Biochemist: The target is bacterial holo-[acyl-carrier-protein] synthase, which attaches phosphopantetheine to acyl carrier protein.

Its sequence is: MILGIGTDILEIKRIKKVFNSEKKLSRIFTEKEIFKSKGKIESLAGYFSSKESFSKALGTGIGEISFKDIEIKNTSLGKPYIKSEKLDKKIKEVFETKNNKVHLSITHSKEYVVTMVIIEGEYK

The starting minibinder, 64 residues long, is: MPKLEIKETDTVEEAAKKIRKKYDYYFGPGKKITPRAYLKFAEIMGEKIDDLAFEAFKKLIKEQ

Modelled complex:
């Protein structure tokens, strides 16, 4: 069952303007996210937008679940995903569910990134 | 509408109250703060108060 949906559209250059130093990047992004971006601002914009979409899908905002807790990871083939024990525990707490799954999709043009997060699970 | 005026001499608590008031004005009281709010406020604030603004933002989201 779909528990929540979040979408976001983000102008990529806003990320470049705000996150213009390693110090500022390290406030929001994990070391792994920064490394994987390889200096590409569109990758970082995708990660930021994904954090927003997840926050919307979860419905609790940022707080107990931090910017860095919502880490965008990649499979060996480069497919982005969000998964951790902390996020799974929070999803179960918020929705009172089991067997939760988080789906993530990221797309962009030269100017914008669009992301979508779907949280699904089974009511207990 | 009043400009967000965080001073370099504000405490973290004082800055957080100013951010909360401005956020409630834009998005309505009771709305959960998401990552987009940080981006919005970082765009508005100058480099001089960047550290204070971030600490104030962290305090604000910790309380929700």
């Amino acid at each position: 069952m779909i528990l929540g949906i979040g979408t976001d559209i983000l102008e990529i250059k806003r990320i470049k303007k705000v996150f213009n130093s390693e110090k500022k990047l390290s406030r929001i992004f994990t070391e792994k996210e920064i490394f994987k971006s390889k200096g590409k601002i569109e990758s970082l914009a995708g990660y930021f937008s994904s954090k927003e979409s997840f926050s919307k899908a979860l419905g609790t905002g940022i707080g107990e679940i931090s910017f860095k807790d919502i880490e965008i990871k990649n499979t060996s083939l480069g497919k982005p995903y969000i998964k951790s024990e902390k996020l799974d525990k929070k999803i179960k707490e918020v929705f009172e569910t089991k067997n939760n799954k988080v789906h993530l999709s990221i797309t962009h043009s030269k100017e914008y990134v669009v992301t979508m997060v779907i949280i699904e699970g089974e009511y207990k | 509408m009043p400009k967000l005026e965080i001073k370099e001499t504000d405490t973290v608590e004082e800055a957080a109250k100013k951010i909360r008031k401005k956020y409630d004005y834009y998005f309505g009281p009771g709305k959960k703060i998401t990552p987009r709010a940080y981006l919005k406020f970082a765009e508005i604030m100058g480099e001089k108060i960047d550290d204070l603004a971030f600490e104030a933002f962290k305090k604000l989201i910790k309380e929700q």

What is the site like?

Structural biologist: It is largely helical, with hydrophobic target residues such as F48, I62 and F67 among charged ones such as R14, K23 and R27. All structures and outcomes here are computed, not measured, and real binding may differ.

Biochemist: The first candidate combines R36Q and M45D. Binder R36 forms a salt bridge with target D8 and hydrogen bonds with I9 and E52, while M45 has no steady contact. Would it beat the starting design?

Structural biologist: Probably not; it would fall far short. No reliable pose emerges. Losing arginine's charge may matter, but either mutation could be responsible.

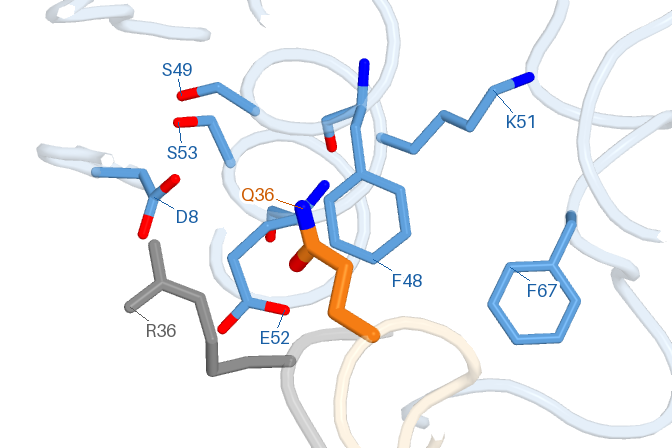
R36Q overlaid on the starting pose, with the old side chain gray, the new one orange and target residues, including D8 and E52, blue. Here and below, any dashes link polar atoms that lie close in one sampled model; the description keeps to bonds found in a majority of the models.

Biochemist: Binder E43 pairs with target R14 and touches V18, and F54 rests against target R27. What is the expected affinity change for E43M with F54Y?

Structural biologist: A large decrease, with no convincing placement. Methionine cannot keep the salt bridge, a plausible cost, though the tyrosine may contribute.

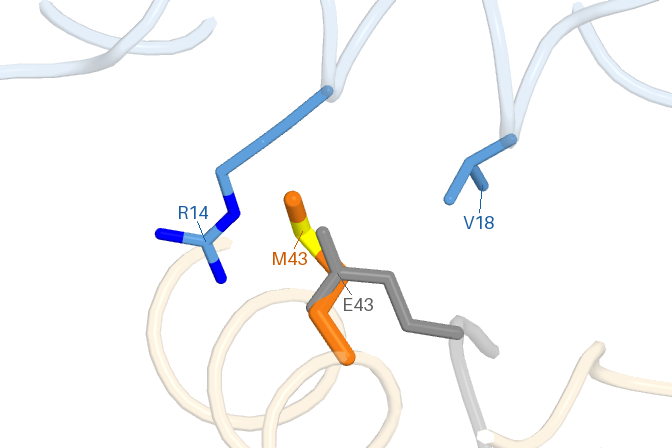
E43M overlaid on the starting pose beside target R14 and V18.

Biochemist: Binder L39 nestles among target R14, I15, V18 and F48, and I61 meets target I62 and G63. Which way do L39F and I61L push binding?

Structural biologist: Sharply downward, in the prediction, leaving the pose uncertain. Phenylalanine may crowd its niche, but the two effects can't be separated.

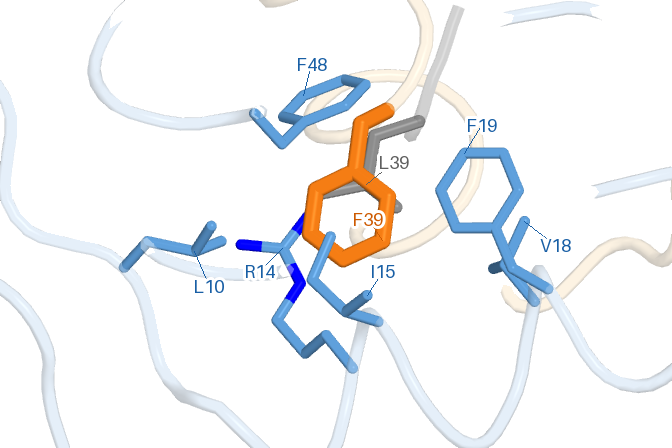
L39F overlaid on the starting pose among target R14, I15, V18 and F48.

Biochemist: Binder K22, in the first helix, makes no steady target contact. If built, would K22Y beat the starting design?

Structural biologist: Most likely, yes, and it becomes the current lead. Tyrosine makes no steady contact either, so the interface doesn't explain the gain.

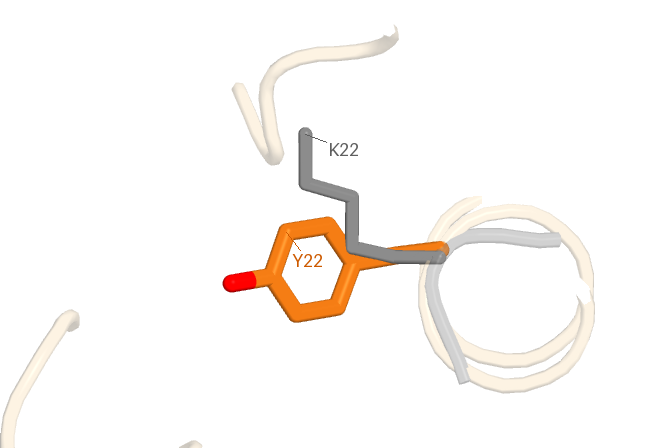
K22Y, with no target residue close enough to draw.

Biochemist: In the binder's loops, K32 touches target T60 and D50 pairs with target R27. What affinity change is expected from K32I with D50N?

Structural biologist: An increase, so both carry forward. I32 still touches T60, while N50 only grazes R27. Binder P35, E47 and I49 gain contacts with target S55, N20 and K24, respectively. The loops may settle better, though neither mutation can take sole credit.

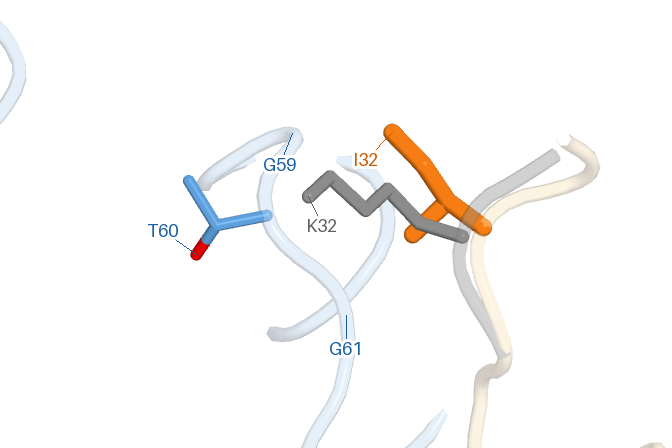
K32I beside target G59, T60 and G61.

Biochemist: Binder F41, in the second helix, has no steady target partner. In which direction does F41W push binding?

Structural biologist: Steeply downward, as modelled, with no trustworthy pose. Perhaps the larger ring disturbs the binder's own packing.

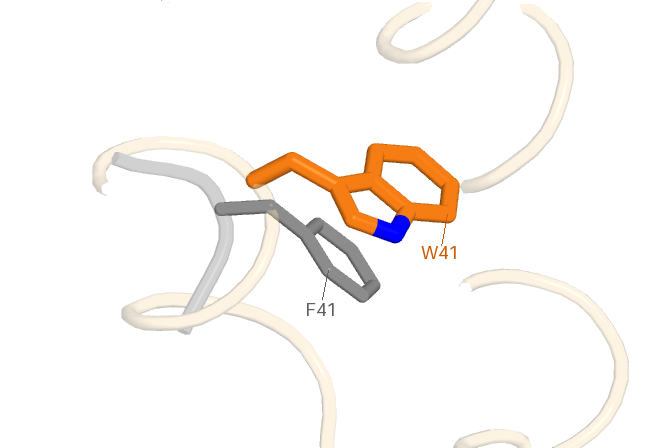
F41W overlaid on the lead's pose, with no target residue nearby.

Biochemist: Binder M45 also lacks a steady contact. Would M45D alone outdo the current lead?

Structural biologist: Probably not; it would fall short. D45 stays unengaged, but contacts shift toward target K23 and R27 and away from N20 and K24. Aspartate, a poor helix former, may unsettle this segment.

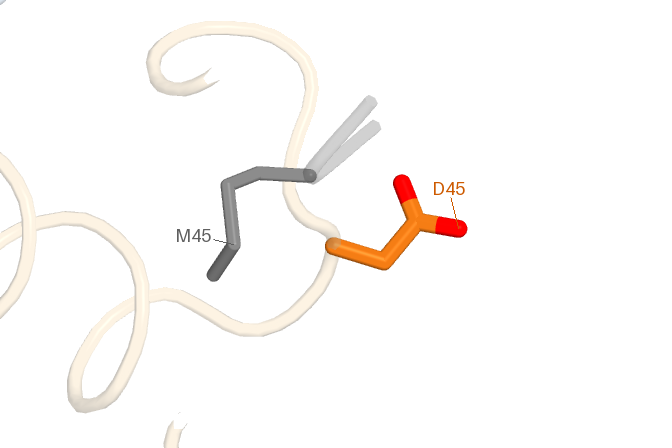
M45D with the lead overlaid on the new pose and no target residue nearby.

Biochemist: Binder D51, in the third helix, forms salt bridges with target K23 and R27. What is the expected affinity change for D51M?

Structural biologist: A large decrease. Methionine just brushes R27 and both bridges vanish, suggesting that this basic patch wants a negative charge here.

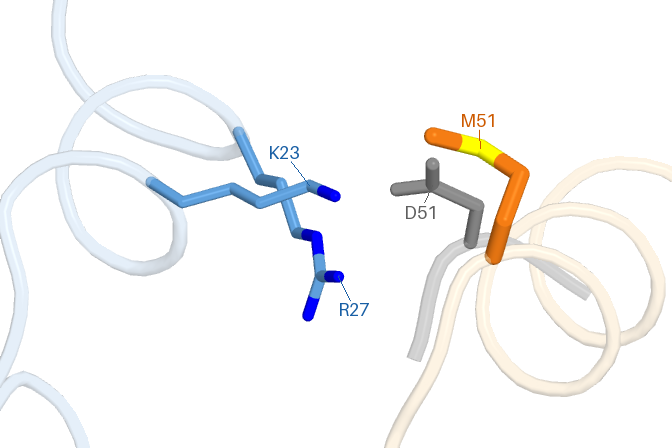
D51M beside target K23 and R27.

Biochemist: Binder F57 lies against target F67. Which way does F57Y move binding?

Structural biologist: Downward, by prediction. Tyrosine keeps that contact, so the cause is unclear; its hydroxyl may be unwelcome in hydrophobic surroundings.

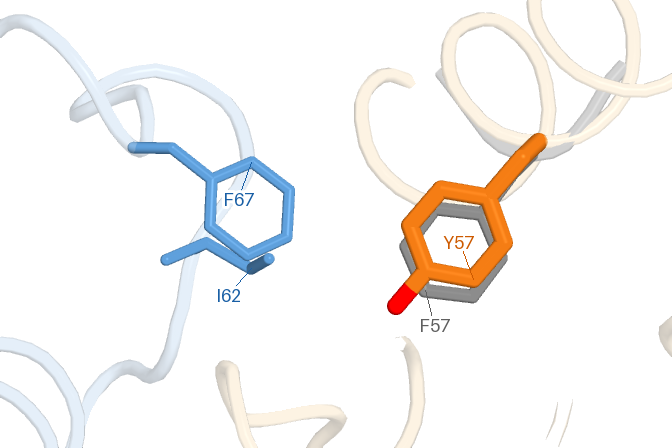
F57Y near target I62 and F67.

Biochemist: Binder loop residue T34 hydrogen-bonds to target E52 and touches S55. Is T34Y predicted to bind better than the current lead?

Structural biologist: Yes, and it is kept. Tyrosine gives up that hydrogen bond but spreads across target S55, K56 and G61, while binder I49 gains a backbone hydrogen bond to target R27. The broader packing probably outweighs the loss.

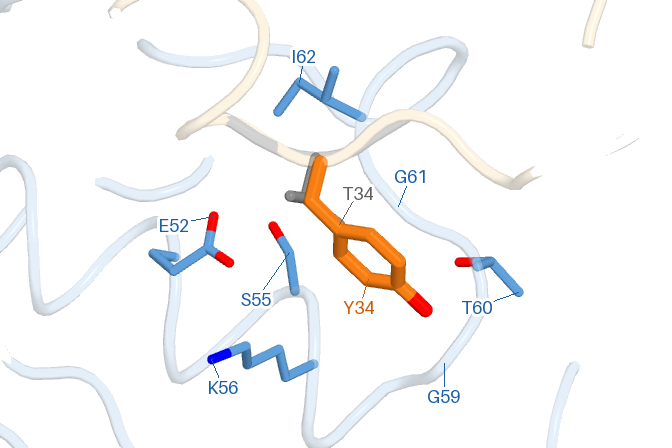
T34Y among target E52, S55, K56 and G61.

Biochemist: Binder F41 still has no steady contact in this new lead. What affinity change is expected from F41W now?

Structural biologist: Again a large decrease. Tryptophan finds no target partner, and binder I49 loses its packing against target K24. That fits an indirect effect on the binder's shape.

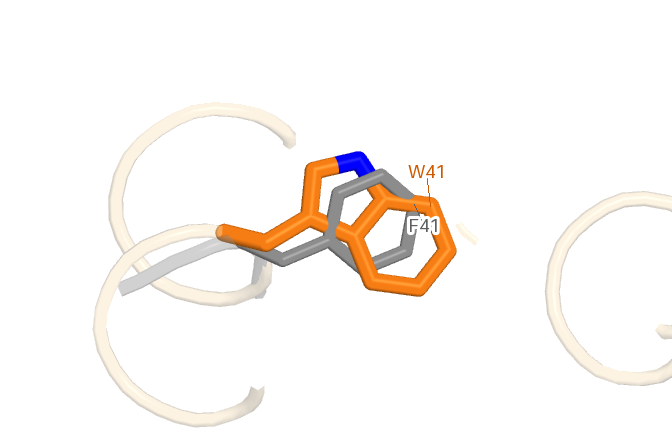
F41W, with no target residue close enough to draw.

Biochemist: Binder R36 engages target D8, I9, L10 and E52, close to the like-charged R14. Where do R36Q and F41W together push binding?

Structural biologist: Far downward, in the prediction, without a dependable pose. F41W alone is already costly, so this says little about glutamine.

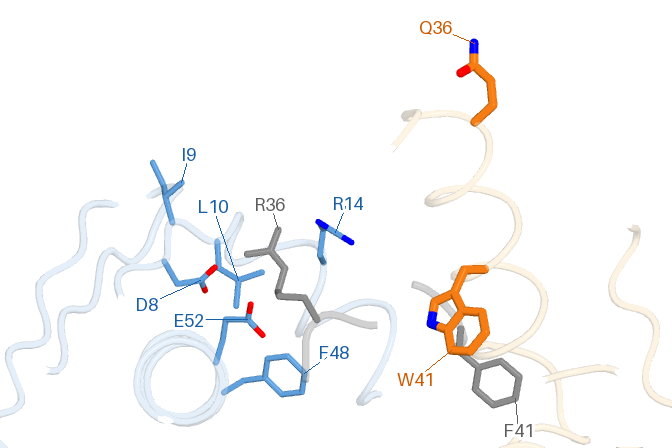
R36Q and F41W overlaid on the lead's pose, with target D8, I9, R14 and E52.

Biochemist: Binder I33 and target I62 share a hydrogen bond between their backbones. Would I33D beat the current lead?

Structural biologist: Probably not; it would trail badly. That bond survives, and binder F54 gains target I28, but binder R36, I49 and F57 lose contacts with target L10, R27 and F67, respectively. A hydrophobic side chain may be needed to brace this loop.

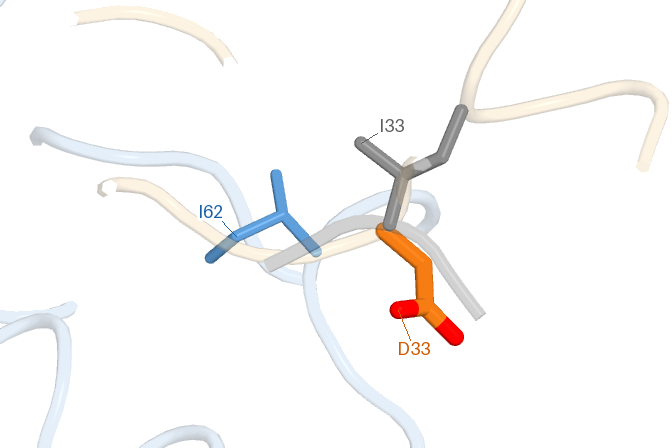
I33D beside target I62.

Biochemist: Binder F54 leans on target R27. What is the expected affinity change for F54E?

Structural biologist: A decrease. Glutamate keeps the contact and adds a salt bridge to R27, but binder I49 lets go of target K24 and R27. The new charge pair apparently can't repay that loss.

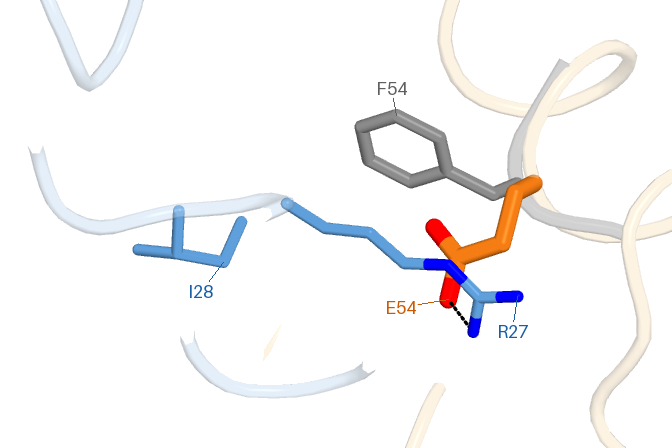
F54E near target R27 and I28.

Biochemist: Next come I33V and P35I. Binder I33 bonds to target I62's backbone, and P35 sits among target F48, K51, E52, S55, I62 and F67. Which way does binding go?

Structural biologist: Sharply downward, as computed. V33 keeps its bond, and I35 retains most contacts and adds a backbone hydrogen bond to E52, but binder Y34 and R36 lose some packing. Compact proline may suit this helix start better, although valine could share the blame.

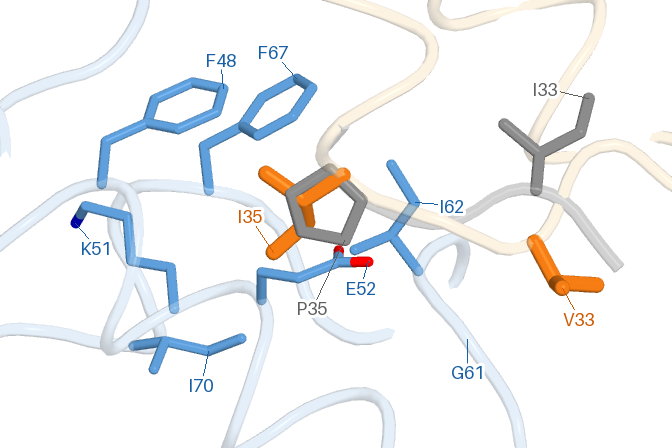
P35I and I33V with target F48, K51, E52, I62 and F67.

Biochemist: Binder I32 now only skims target G59, T60 and G61. Would I32Y improve on the current lead?

Structural biologist: Probably not; it is predicted to bind less well. Tyrosine rests more fully on T60, so the contacts don't account for the decline.

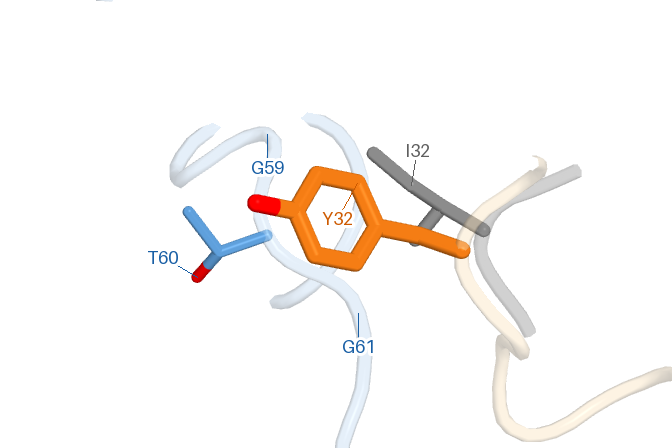
I32Y beside target G59, T60 and G61.

Biochemist: Binder E43 holds its salt bridge to target R14. What affinity change is expected for E43P?

Structural biologist: A large decrease. Proline touches target V18, but the bridge disappears, and binder L39 trades packing against R14 for a backbone hydrogen bond. Lost charge and a distorted helix could both contribute.

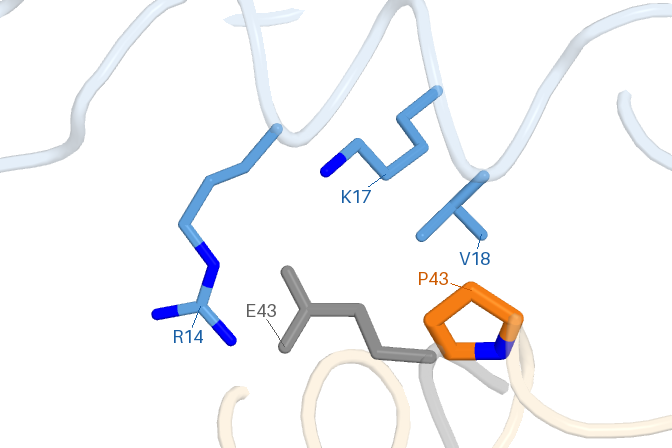
E43P near target R14, K17 and V18.

Biochemist: Binder Y38 fits against target F19, I28 and F67. In which direction does Y38I push binding?

Structural biologist: Strongly downward, by prediction. Isoleucine touches target F48 and F67 but misses F19 and I28, and binder P35, R36 and I49 lose some packing. The ring's reach seems necessary to span this hydrophobic patch.

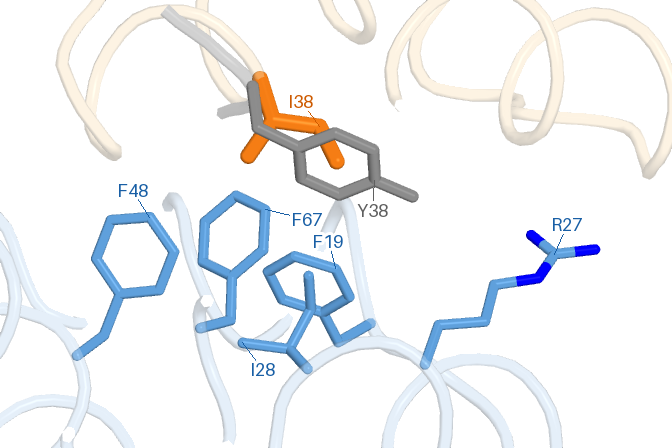
Y38I among target F19, I28, F48 and F67.

Biochemist: Back at binder I33, with its backbone bond to target I62, would I33L beat the current lead?

Structural biologist: Probably not; they'd be about even, so isoleucine stays. The bond persists, and leucine presumably supplies hydrophobic support that aspartate cannot.

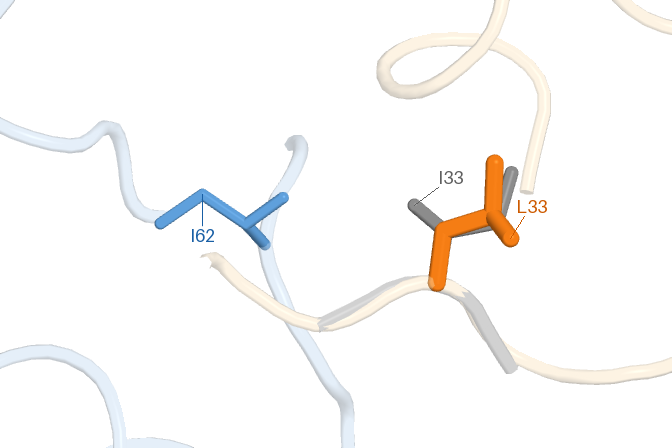
I33L beside target I62.

Biochemist: Which design comes out best overall?

Structural biologist: The one carrying K22Y, K32I, T34Y and D50N. It is predicted to bind far better than the start, with a confidently modelled interface.

Its sequence is: MPKLEIKETDTVEEAAKKIRKYYDYYFGPGKIIYPRAYLKFAEIMGEKINDLAFEAFKKLIKEQ

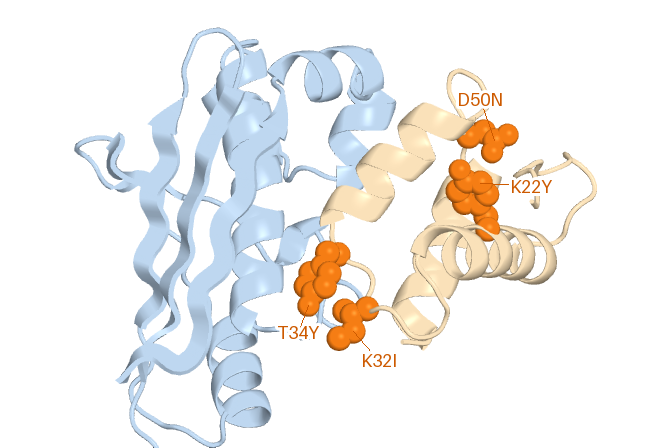
The final complex, with the target pale blue, the binder pale orange and side chains that differ from the start as orange spheres.

Biochemist: So what does this target want from a binder?

Structural biologist: The predictions favor a hydrophobic center on the binder's second helix, with P35, aromatic Y38 and L39 covering the surface around target F48 and F67. Just before it, they favor a broad tyrosine at 34 and isoleucine or leucine at 33, whose backbone bonds to target I62. Around that center, they favor acidic residues at binder 43, facing target R14, and at 51, facing target K23 and R27, along with phenylalanines at binder 54 and 57. Binder R36 pairs with target D8 and looks worth keeping, although, like P35 and L39, it is never changed alone.

They argue against aspartate at binder 33 or 45, isoleucine at 38, tryptophan at 41, proline at 43 and losing the charge at 51. An added contact, as with F54E or I32Y, need not improve predicted binding, and binder positions without steady target contacts, such as 22 and 41, can still change it.